The target was an acetyltransferase from Cyanobacteriota.

Target sequence: MLLKEKESGDLIKILDVDALVNPTKNEVLGQNQAGEEEQDPEKFPKSKLVFPSGEVLPRCWTDKNYKTH

Starting antibody Fv, numbered sequentially along each chain: VH: QVQLVQSGAEVKKPGSSVKVSCKASGGTFSNTNYSWVRQAPGQGLEYLGYIYPGNGRTRYNQKFKGRVTITADKSTSTAYMELSSLRSEDTAVYYCARRQKIRGSSTALAYWGQGTMVTVSS VL: DVVMTQSPLSLPVTLGQPASISCRSSQSVVLSSGENMLYWFQQRPGQSPRRLIYKASNRDSGVPDRFSGSGSGTDFTLKISRVEAEDVGVYYCMQAYTLPLTFGQGTKLEIK

This is the structural model for those sequences.
């Protein structure tokens, strides 16, 4: 799965989808896809990621209180 | 063959800055990461950060954020590491290192420079 | 940061005998692809580090086949099947699962 880092516009390959969809995790392991080579993996704050379209991530992935109903 | 040749030893006073160079030959300079690692006398290895010269992207070990700056000059195939506000505990050998792609897989810290001794003393 | 712990820290070995160095990470260093992001380096006295093993078990070119790496997840081992005099030095493991890259404390191999 590819997301976009807001500030740089770079595409980020998500390496841990379980962390991505877990609303209790504020960060997700990803890999910057800019350039000709894969970069070292690093953690990205979910608050700095969007879909490649620019749409924000779903609340159920980012808000641990979304399920309180 | 990839070679990394670093600048010579430096003696610095506390509070000053040092800039170490790493000239690369063999392979394409702008298509891989150049990393910096240091080793205090008699101690282990400590990662400082990297640059990707193709677009200038850097990442720093947060321990050194605000004090370390890594740059590259594509025209001379040279990476640089600058450490500011030097303290005696920054006395170390500073290495540059480069990734290598093996069978389509990118691998970390494959080639190392000879090291640059930086001594910080009053 | 991922903490890398090596044991033993000092390893005296008789020439021709096997040696084994353990490396343990504070969290898994395996990507979802199955890749173990674990590396081994040798540093001979007065020299730069030299990479021996990439991604847990792959020997670099020019590394003798008496060196082998194994393990997965959090527990990794470097083995030397028959120690030679040229193997004297300090051995480091390193994870590249997540930044910052972090190293073990080192294992000093000596001939006794």
């Amino acid at each position: 799965m590819l997301l976009k880092e807001k500030e740089s516009g770079d595409l980020i390959k998500i390496l841990d989808v379980d962390a991505l969809v877990n609303p209790t995790k504020n960060e997700v392991l990803g890999q910057n896809q800019a350039g000709e080579e894969e970069q070292d993996p690093e953690k990205f704050p979910k608050s700095k990621l969007v879909f490649p379209s620019g749409e924000v991530l779903p609340r159920c992935w980012t808000d641990k209180n979304y399920k309180t109903h | 063959q990839v070679q990394l040749v670093q600048s010579g030893a430096e003696v610095k006073k506390p509070g000053s800055s040092v800039k170490v160079s790493c000239k690369a030959s063999g392979g394409t300079f702008s298509n891989t990461n150049y990393s910096w690692v240091r080793q205090a006398p008699g101690q282990g290895l400590e990662y400082l950060g990297y640059i990707y010269p193709g677009n200038g992207r850097t990442r720093y070990n947060q321990k050194f954020k605000g004090r370390v700056t890594i740059t590259a000059d594509k025209s001379t195939s040279t990476a640089y590491m600058e450490l500011s506000s030097l303290r005696s505990e920054d006395t170390a050998v500073y290495y540059c290192a480069r990734r290598q792609k093996i069978r389509g897989s990118s691998t970390a810290l494959a080639y190392w420079g000879q090291g640059t001794m930086v001594t910080v003393s009053s | 940061d991922v903490v890398m712990t090596q044991s033993p820290l000092s390893l005296p070995v008789t020439l021709g005998q096997p040696a084994s160095i353990s490396c343990r990470s504070s969290q898994s260093v395996v990507l979802s692809s199955g890749e173990n992001m674990l590396y081994w380096f040798q540093q001979r006295p007065g020299q730069s580090p030299r990479r021996l093993i990439y991604k847990a078990s792959n020997r670099d070119s020019g590394v003798p086949d008496r060196f082998s790496g194994s393990g997965s997840g959090t527990d990794f081992t470097l083995k030397i099947s028959r120690v030679e005099a040229e193997d004297v030095g300090v051995y480091y493991c390193m994870q590249a699962y997540t930044l910052p890259l972090t190293f073990g404390q080192g294992t000093k191999l000596e001939i006794k």

All structures and binding effects described here were computed, not measured.

The first step paired heavy-chain N33S with light-chain T98V. Asn33 had hydrogen-bonded to target Gln39, while Thr98 had only grazed target Leu29, Pro41, Glu42 and Lys43. The variant showed better predicted binding and became the template. Ser33 kept the hydrogen bond, Val98 packed against target Leu29 and Glu42, and heavy-chain Tyr50, Tyr52 and Arg57 gained contacts with target Gln39, Ala34 and Glu42, respectively. A closer fit probably helped, though neither mutation could be credited alone.

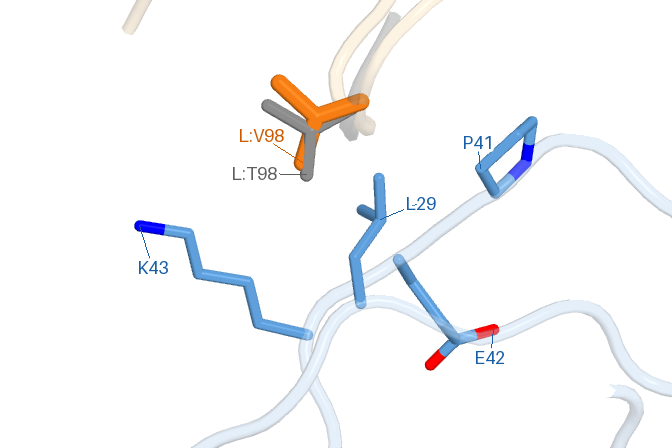
Light-chain T98V, with the old side chain in gray, the new one in orange, and target Leu29, Pro41, Glu42 and Lys43 in blue. These views use one predicted model apiece and draw its polar contacts as dashes; the discussion ignores those that don't recur across predictions.

The binder was next altered by light-chain A96I and V98W. Ala96 had lightly touched target Asp40 and Pro41, and Val98 had rested against Leu29 and Glu42. The predicted grip was greatly loosened, and the template stayed. No reliable bound structure emerged, so crowding by the larger side chains was only a guess.

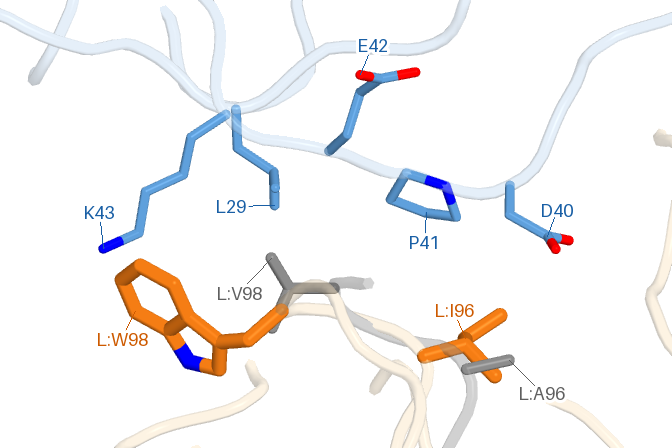
Light-chain V98W and A96I with target Leu29 and Asp40 to Lys43.

Heavy-chain R57K replaced an arginine that formed salt bridges with target Glu5, Asp10 and Glu42 and lay against Asn32. Once it was made, the modelled interaction was roughly preserved, and the template kept arginine. Lysine still paired with target Glu5 and Asp10, suggesting that positive charge mattered more here than arginine's additional contacts.

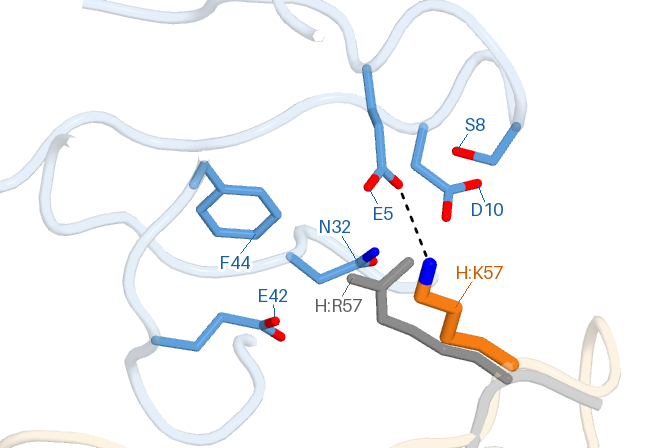
Heavy-chain R57K with target Glu5, Asp10, Asn32 and Glu42.

Heavy-chain Y52H changed a ring that sat against target Ala34. The variant showed better predicted binding and became the template. His52 touched target Gln39 as well as Ala34. Heavy-chain Ser33 gained a backbone hydrogen bond to target Glu37, and heavy-chain Asn55 bonded to target Asn32, although heavy-chain Arg99 and Ser106 lost polar contacts with Glu37. The smaller ring may have let neighbouring residues settle more favorably.

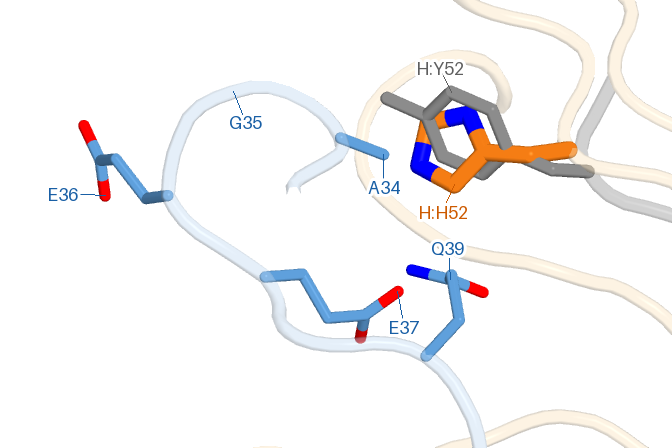
Heavy-chain Y52H with target Ala34 to Glu37 and Gln39.

The next step combined heavy-chain H52Y with light-chain S33D. His52 had contacted target Ala34 and Gln39, whereas the serine had no consistent partner. The computed grip was much looser, and both mutations were dropped. Tyr52 packed only against Ala34, and the hydrogen bonds gained with histidine disappeared. The reversal probably explained part of the loss. Asp33 made no stable contact, but its charge may have been unwelcome near an acidic target.

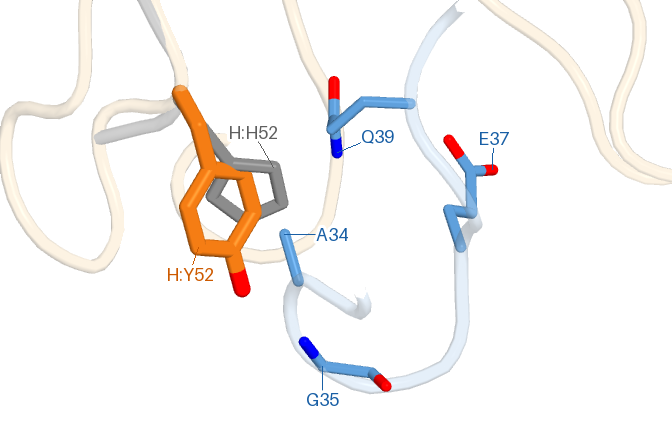
Heavy-chain H52Y with target Ala34, Gly35, Glu37 and Gln39.

Heavy-chain T107V changed a CDR-H3 residue with no lasting target contact. The predicted interaction remained about as in the template, which was retained. Valine also stayed clear of the target. Heavy-chain Ser106 shifted from target Glu38 to Glu37, and heavy-chain Asn55 and Lys101 lost hydrogen bonds, apparently at little net cost.

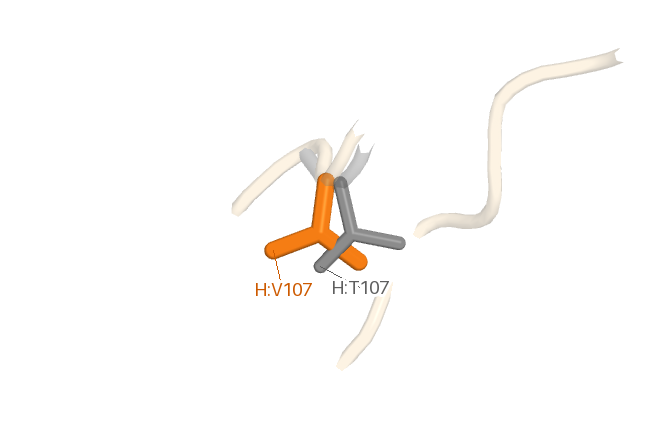
Heavy-chain T107V, with no target residue near enough to draw.

Heavy-chain R59N replaced an arginine that paired with target Glu5 and Glu42 and packed against the latter. The variant showed poorer predicted binding and was set aside. Asn59 offered only a hydrogen bond to Glu42, and heavy-chain Ser33 lost its bond to target Glu37. A short, neutral amide seemed a poor substitute for a long cation between these carboxylates.

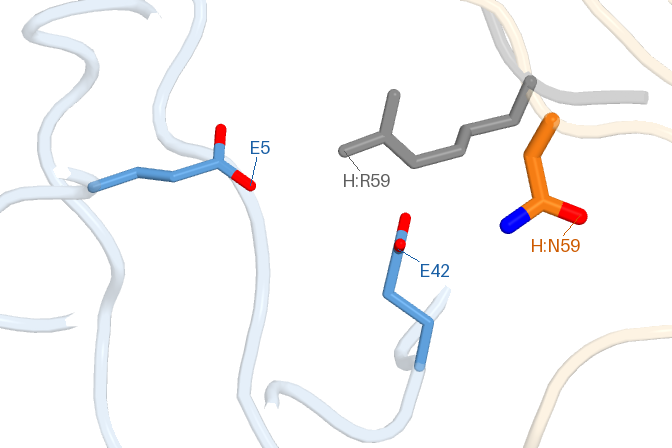
Heavy-chain R59N with target Glu5 and Glu42.

The binder was then altered by light-chain L31K and A96V. Leu31 had brushed target Leu15 and Leu29, and Ala96 had grazed target Asp40 and Pro41. The modelled grip was loosened, so the template stood. Lys31 leaned on Leu15, Val96 remained at the margin of contact, and heavy-chain hydrogen bonds shifted as they had with T107V. Charge beside a nonpolar patch or extra bulk at position 96 could have been responsible.

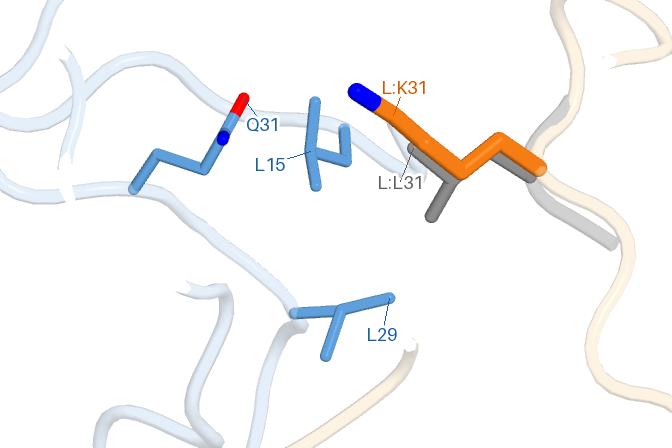
Light-chain L31K with target Leu15, Leu29 and Gln31.

Heavy-chain N55Y came with light-chain L99W. Asn55 had hydrogen-bonded to target Asn32, while Leu99 had packed against target Asp40 and Glu42 and bonded backbone to backbone with Pro41. Once both were made, the predicted interaction was severely undermined, and neither was kept. Tyr55 traded its hydrogen bond for packing against target Ala34 and Gly35. Trp99 kept the backbone bond but lost the Asp40 packing. Either ring may have been too large for its site.

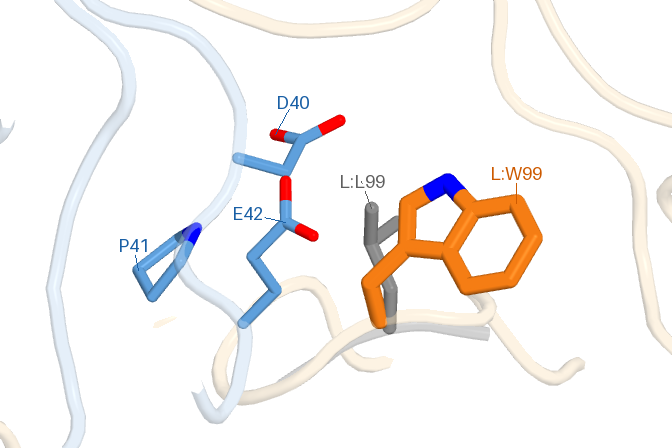
Light-chain L99W with target Asp40, Pro41 and Glu42.

Light-chain L99R changed only that leucine, which lay along target Asp40 to Glu42. The variant showed far poorer predicted binding and was discarded. Arg99 retained the packing and backbone bond and even added salt bridges to Asp40 and Glu42, so its contacts did not explain the result. Perhaps stripping water from the charged group cost more than those pairs returned.

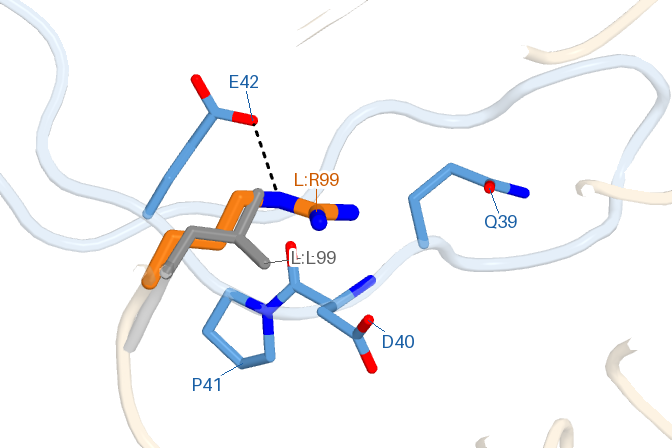
Light-chain L99R with target Gln39 to Glu42.

Heavy-chain R99G removed a CDR-H3 side chain that lay against target Glu37 and Gln39 and formed a salt bridge with Asp40. The computed grip was sharply loosened, leaving the template unchanged. Glycine made no stable contact, heavy-chain Tyr50 lost its packing against target Gln39, and light-chain Leu101 lost its packing against target Asp40. The arginine appeared both to match charge and to support the surrounding interface.

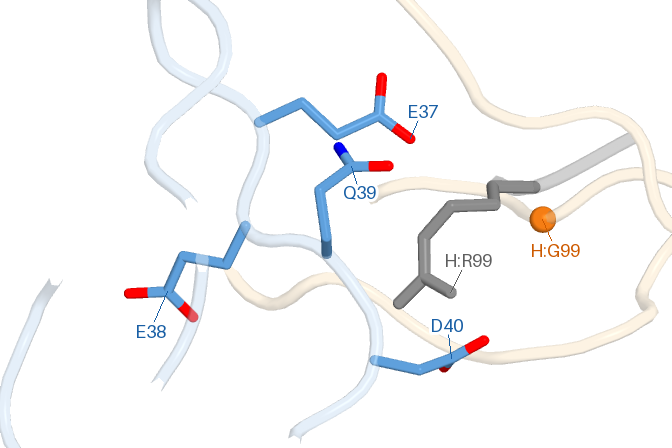
Heavy-chain R99G with target Glu37 to Asp40.

Heavy-chain N55F and S106K replaced residues that hydrogen-bonded to target Asn32 and the backbone of target Glu38, respectively. With both in place, the predicted interaction was greatly undermined, and the pair was dropped. Phe55 rested on target Ala34, Lys106 found no regular partner, and heavy-chain Ser33, Tyr50 and Lys101 lost contacts. Small polar residues probably fitted better, but the separate effects remained unresolved.

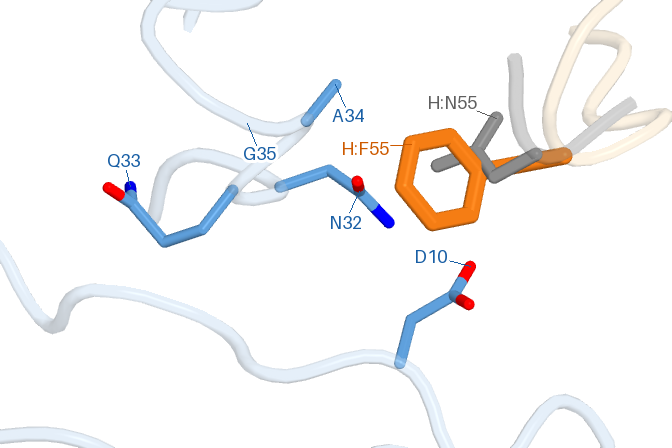
Heavy-chain N55F with target Asp10 and Asn32 to Gly35.

Light-chain L31E changed the leucine that lightly touched target Leu15 and Leu29. The variant showed much poorer predicted binding and was not kept. No dependable complex was obtained, leaving no contacts to inspect. A carboxylate would plausibly be ill suited to a nonpolar patch on an acidic protein.

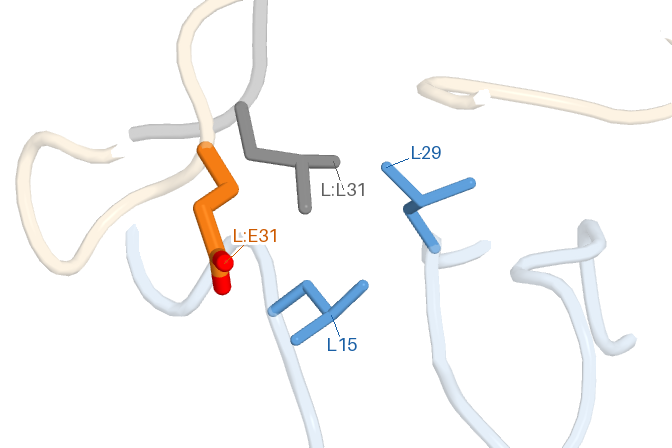
Light-chain L31E with target Leu15 and Leu29.

Another step introduced heavy-chain R99I and light-chain V98I. Arg99 had engaged target Glu37, Gln39 and Asp40, and Val98 had contacted target Leu29 and Glu42. The modelled grip was far looser, and the template held. Heavy-chain Ile99 only skimmed the acidic loop, while light-chain Ile98 packed against target Leu29 and Lys43. Loss of the Asp40 salt bridge was a likely cause, as with glycine, although V98I could have contributed.

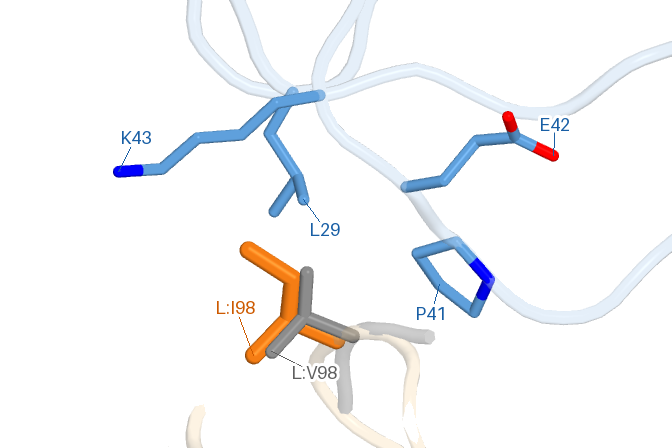
Light-chain V98I with target Leu29 and Pro41 to Lys43.

Heavy-chain Y50F and R99L changed a tyrosine lying against target Gln39 and the arginine paired with target Asp40. Once they were made, the computed interaction was heavily undermined, and neither was carried forward. Phe50 scarcely reached Gln39, Leu99 packed only against target Glu37, and heavy-chain Arg57 lost its bridge to target Asp10. Nonpolar bulk again seemed unable to replace arginine, though the missing tyrosine hydroxyl might also have mattered.

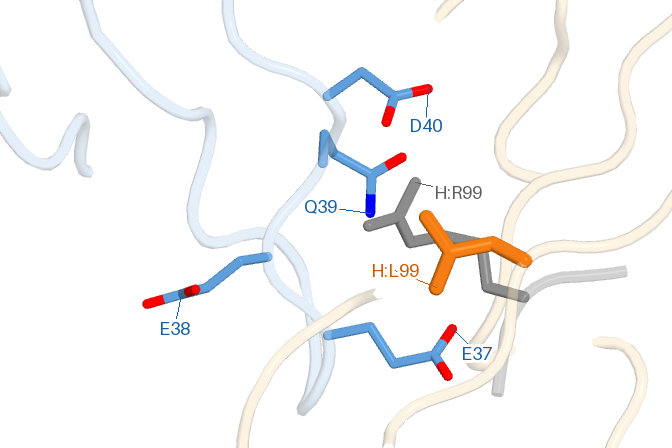
Heavy-chain R99L with target Glu37 to Asp40.

Light-chain S32F replaced a serine hydrogen-bonded to the backbone of target Leu15. The variant showed far poorer predicted binding and was set aside. Phe32 lost that bond and lay against target Asp16, while heavy-chain Ser33 and Asn55 also lost hydrogen bonds. A bulky nonpolar ring beside a carboxylate was probably a poor exchange for a compact polar contact.

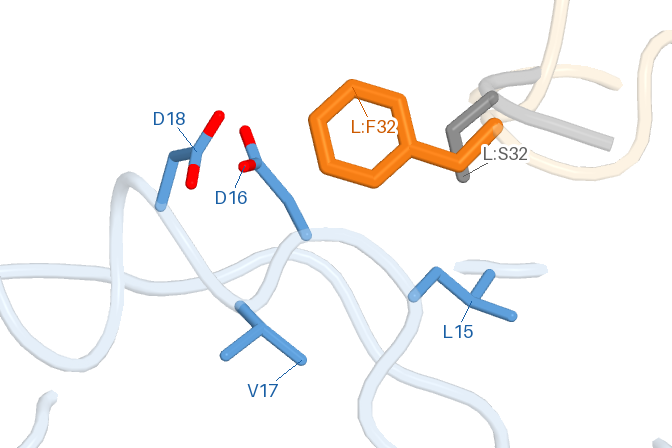
Light-chain S32F with target Leu15 to Asp18.

The binder was altered by light-chain Y97F, at a ring resting on target Leu29. Its predicted grip stayed about as it was, and the template kept tyrosine. Phenylalanine made the same contact, suggesting that the hydroxyl contributed little.

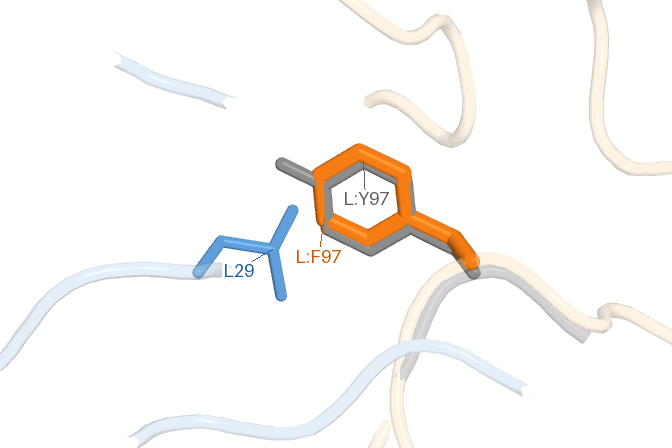
Light-chain Y97F with target Leu29.

Light-chain M37R replaced a CDR-L1 methionine that had no consistent target contact. Once it was made, the predicted interaction was strengthened, and the variant became the template. Arg37 formed a salt bridge with target Asp40, and heavy-chain Ser106 gained a hydrogen bond to target Glu37. The mutation likely helped by adding a complementary charge without sacrificing an existing contact.

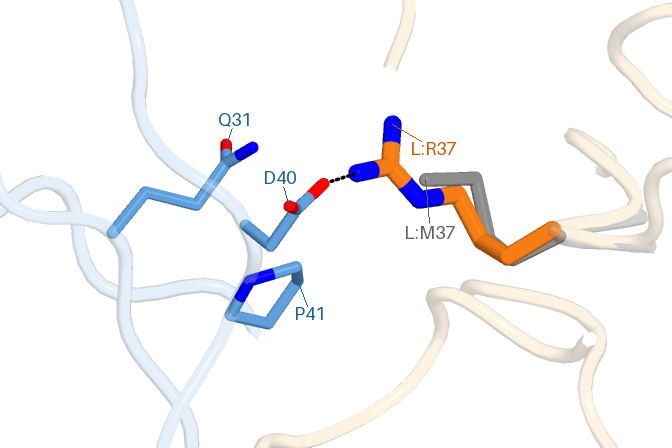
Light-chain M37R with target Gln31, Asp40 and Pro41.

This variant ranked best in the series. It carried heavy-chain N33S and Y52H with light-chain M37R and T98V, had a confidently modelled interface, and was predicted to bind far better than the starting design.

Final sequence: VH: QVQLVQSGAEVKKPGSSVKVSCKASGGTFSNTSYSWVRQAPGQGLEYLGYIHPGNGRTRYNQKFKGRVTITADKSTSTAYMELSSLRSEDTAVYYCARRQKIRGSSTALAYWGQGTMVTVSS VL: DVVMTQSPLSLPVTLGQPASISCRSSQSVVLSSGENRLYWFQQRPGQSPRRLIYKASNRDSGVPDRFSGSGSGTDFTLKISRVEAEDVGVYYCMQAYVLPLTFGQGTKLEIK

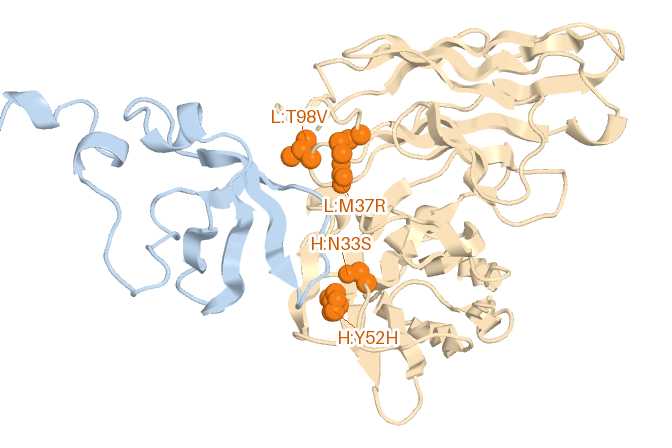
The whole final complex, with the target in pale blue, the binder in pale orange and side chains that differ from the start as orange spheres.

Overall, the predictions favored well-placed positive charge against the target's acidic surface. Heavy-chain Arg99 and light-chain Arg37 met target Asp40, while heavy-chain Arg57 and Arg59 between them covered target Glu5, Asp10 and Glu42. Lysine served about equally well at heavy-chain position 57. Along target Asn32 to Gln39, the favored heavy-chain set was polar and mostly compact: Thr32, Ser33, His52 and Asn55, with Tyr50 packing alongside. Some of these were tested only in pairs, and Thr32 was never varied.

On the light chain, the predictions favored Leu31 and a hydrogen-bonding Ser32 at target Leu15, an aromatic residue 97 and Val98 at target Leu29, and Leu99 along target Asp40 to Glu42. They disfavored removing the charge at heavy-chain positions 59 or 99. Variants with charge at light-chain position 31, or with added bulk at heavy-chain 55 or light-chain 32, 96, 98 or 99, also fared worse, often with a second mutation present. Even on this acidic target, the predicted value of a salt bridge depended on its position: arginine reached target Asp40 from both light-chain 37 and light-chain 99, but helped only from 37.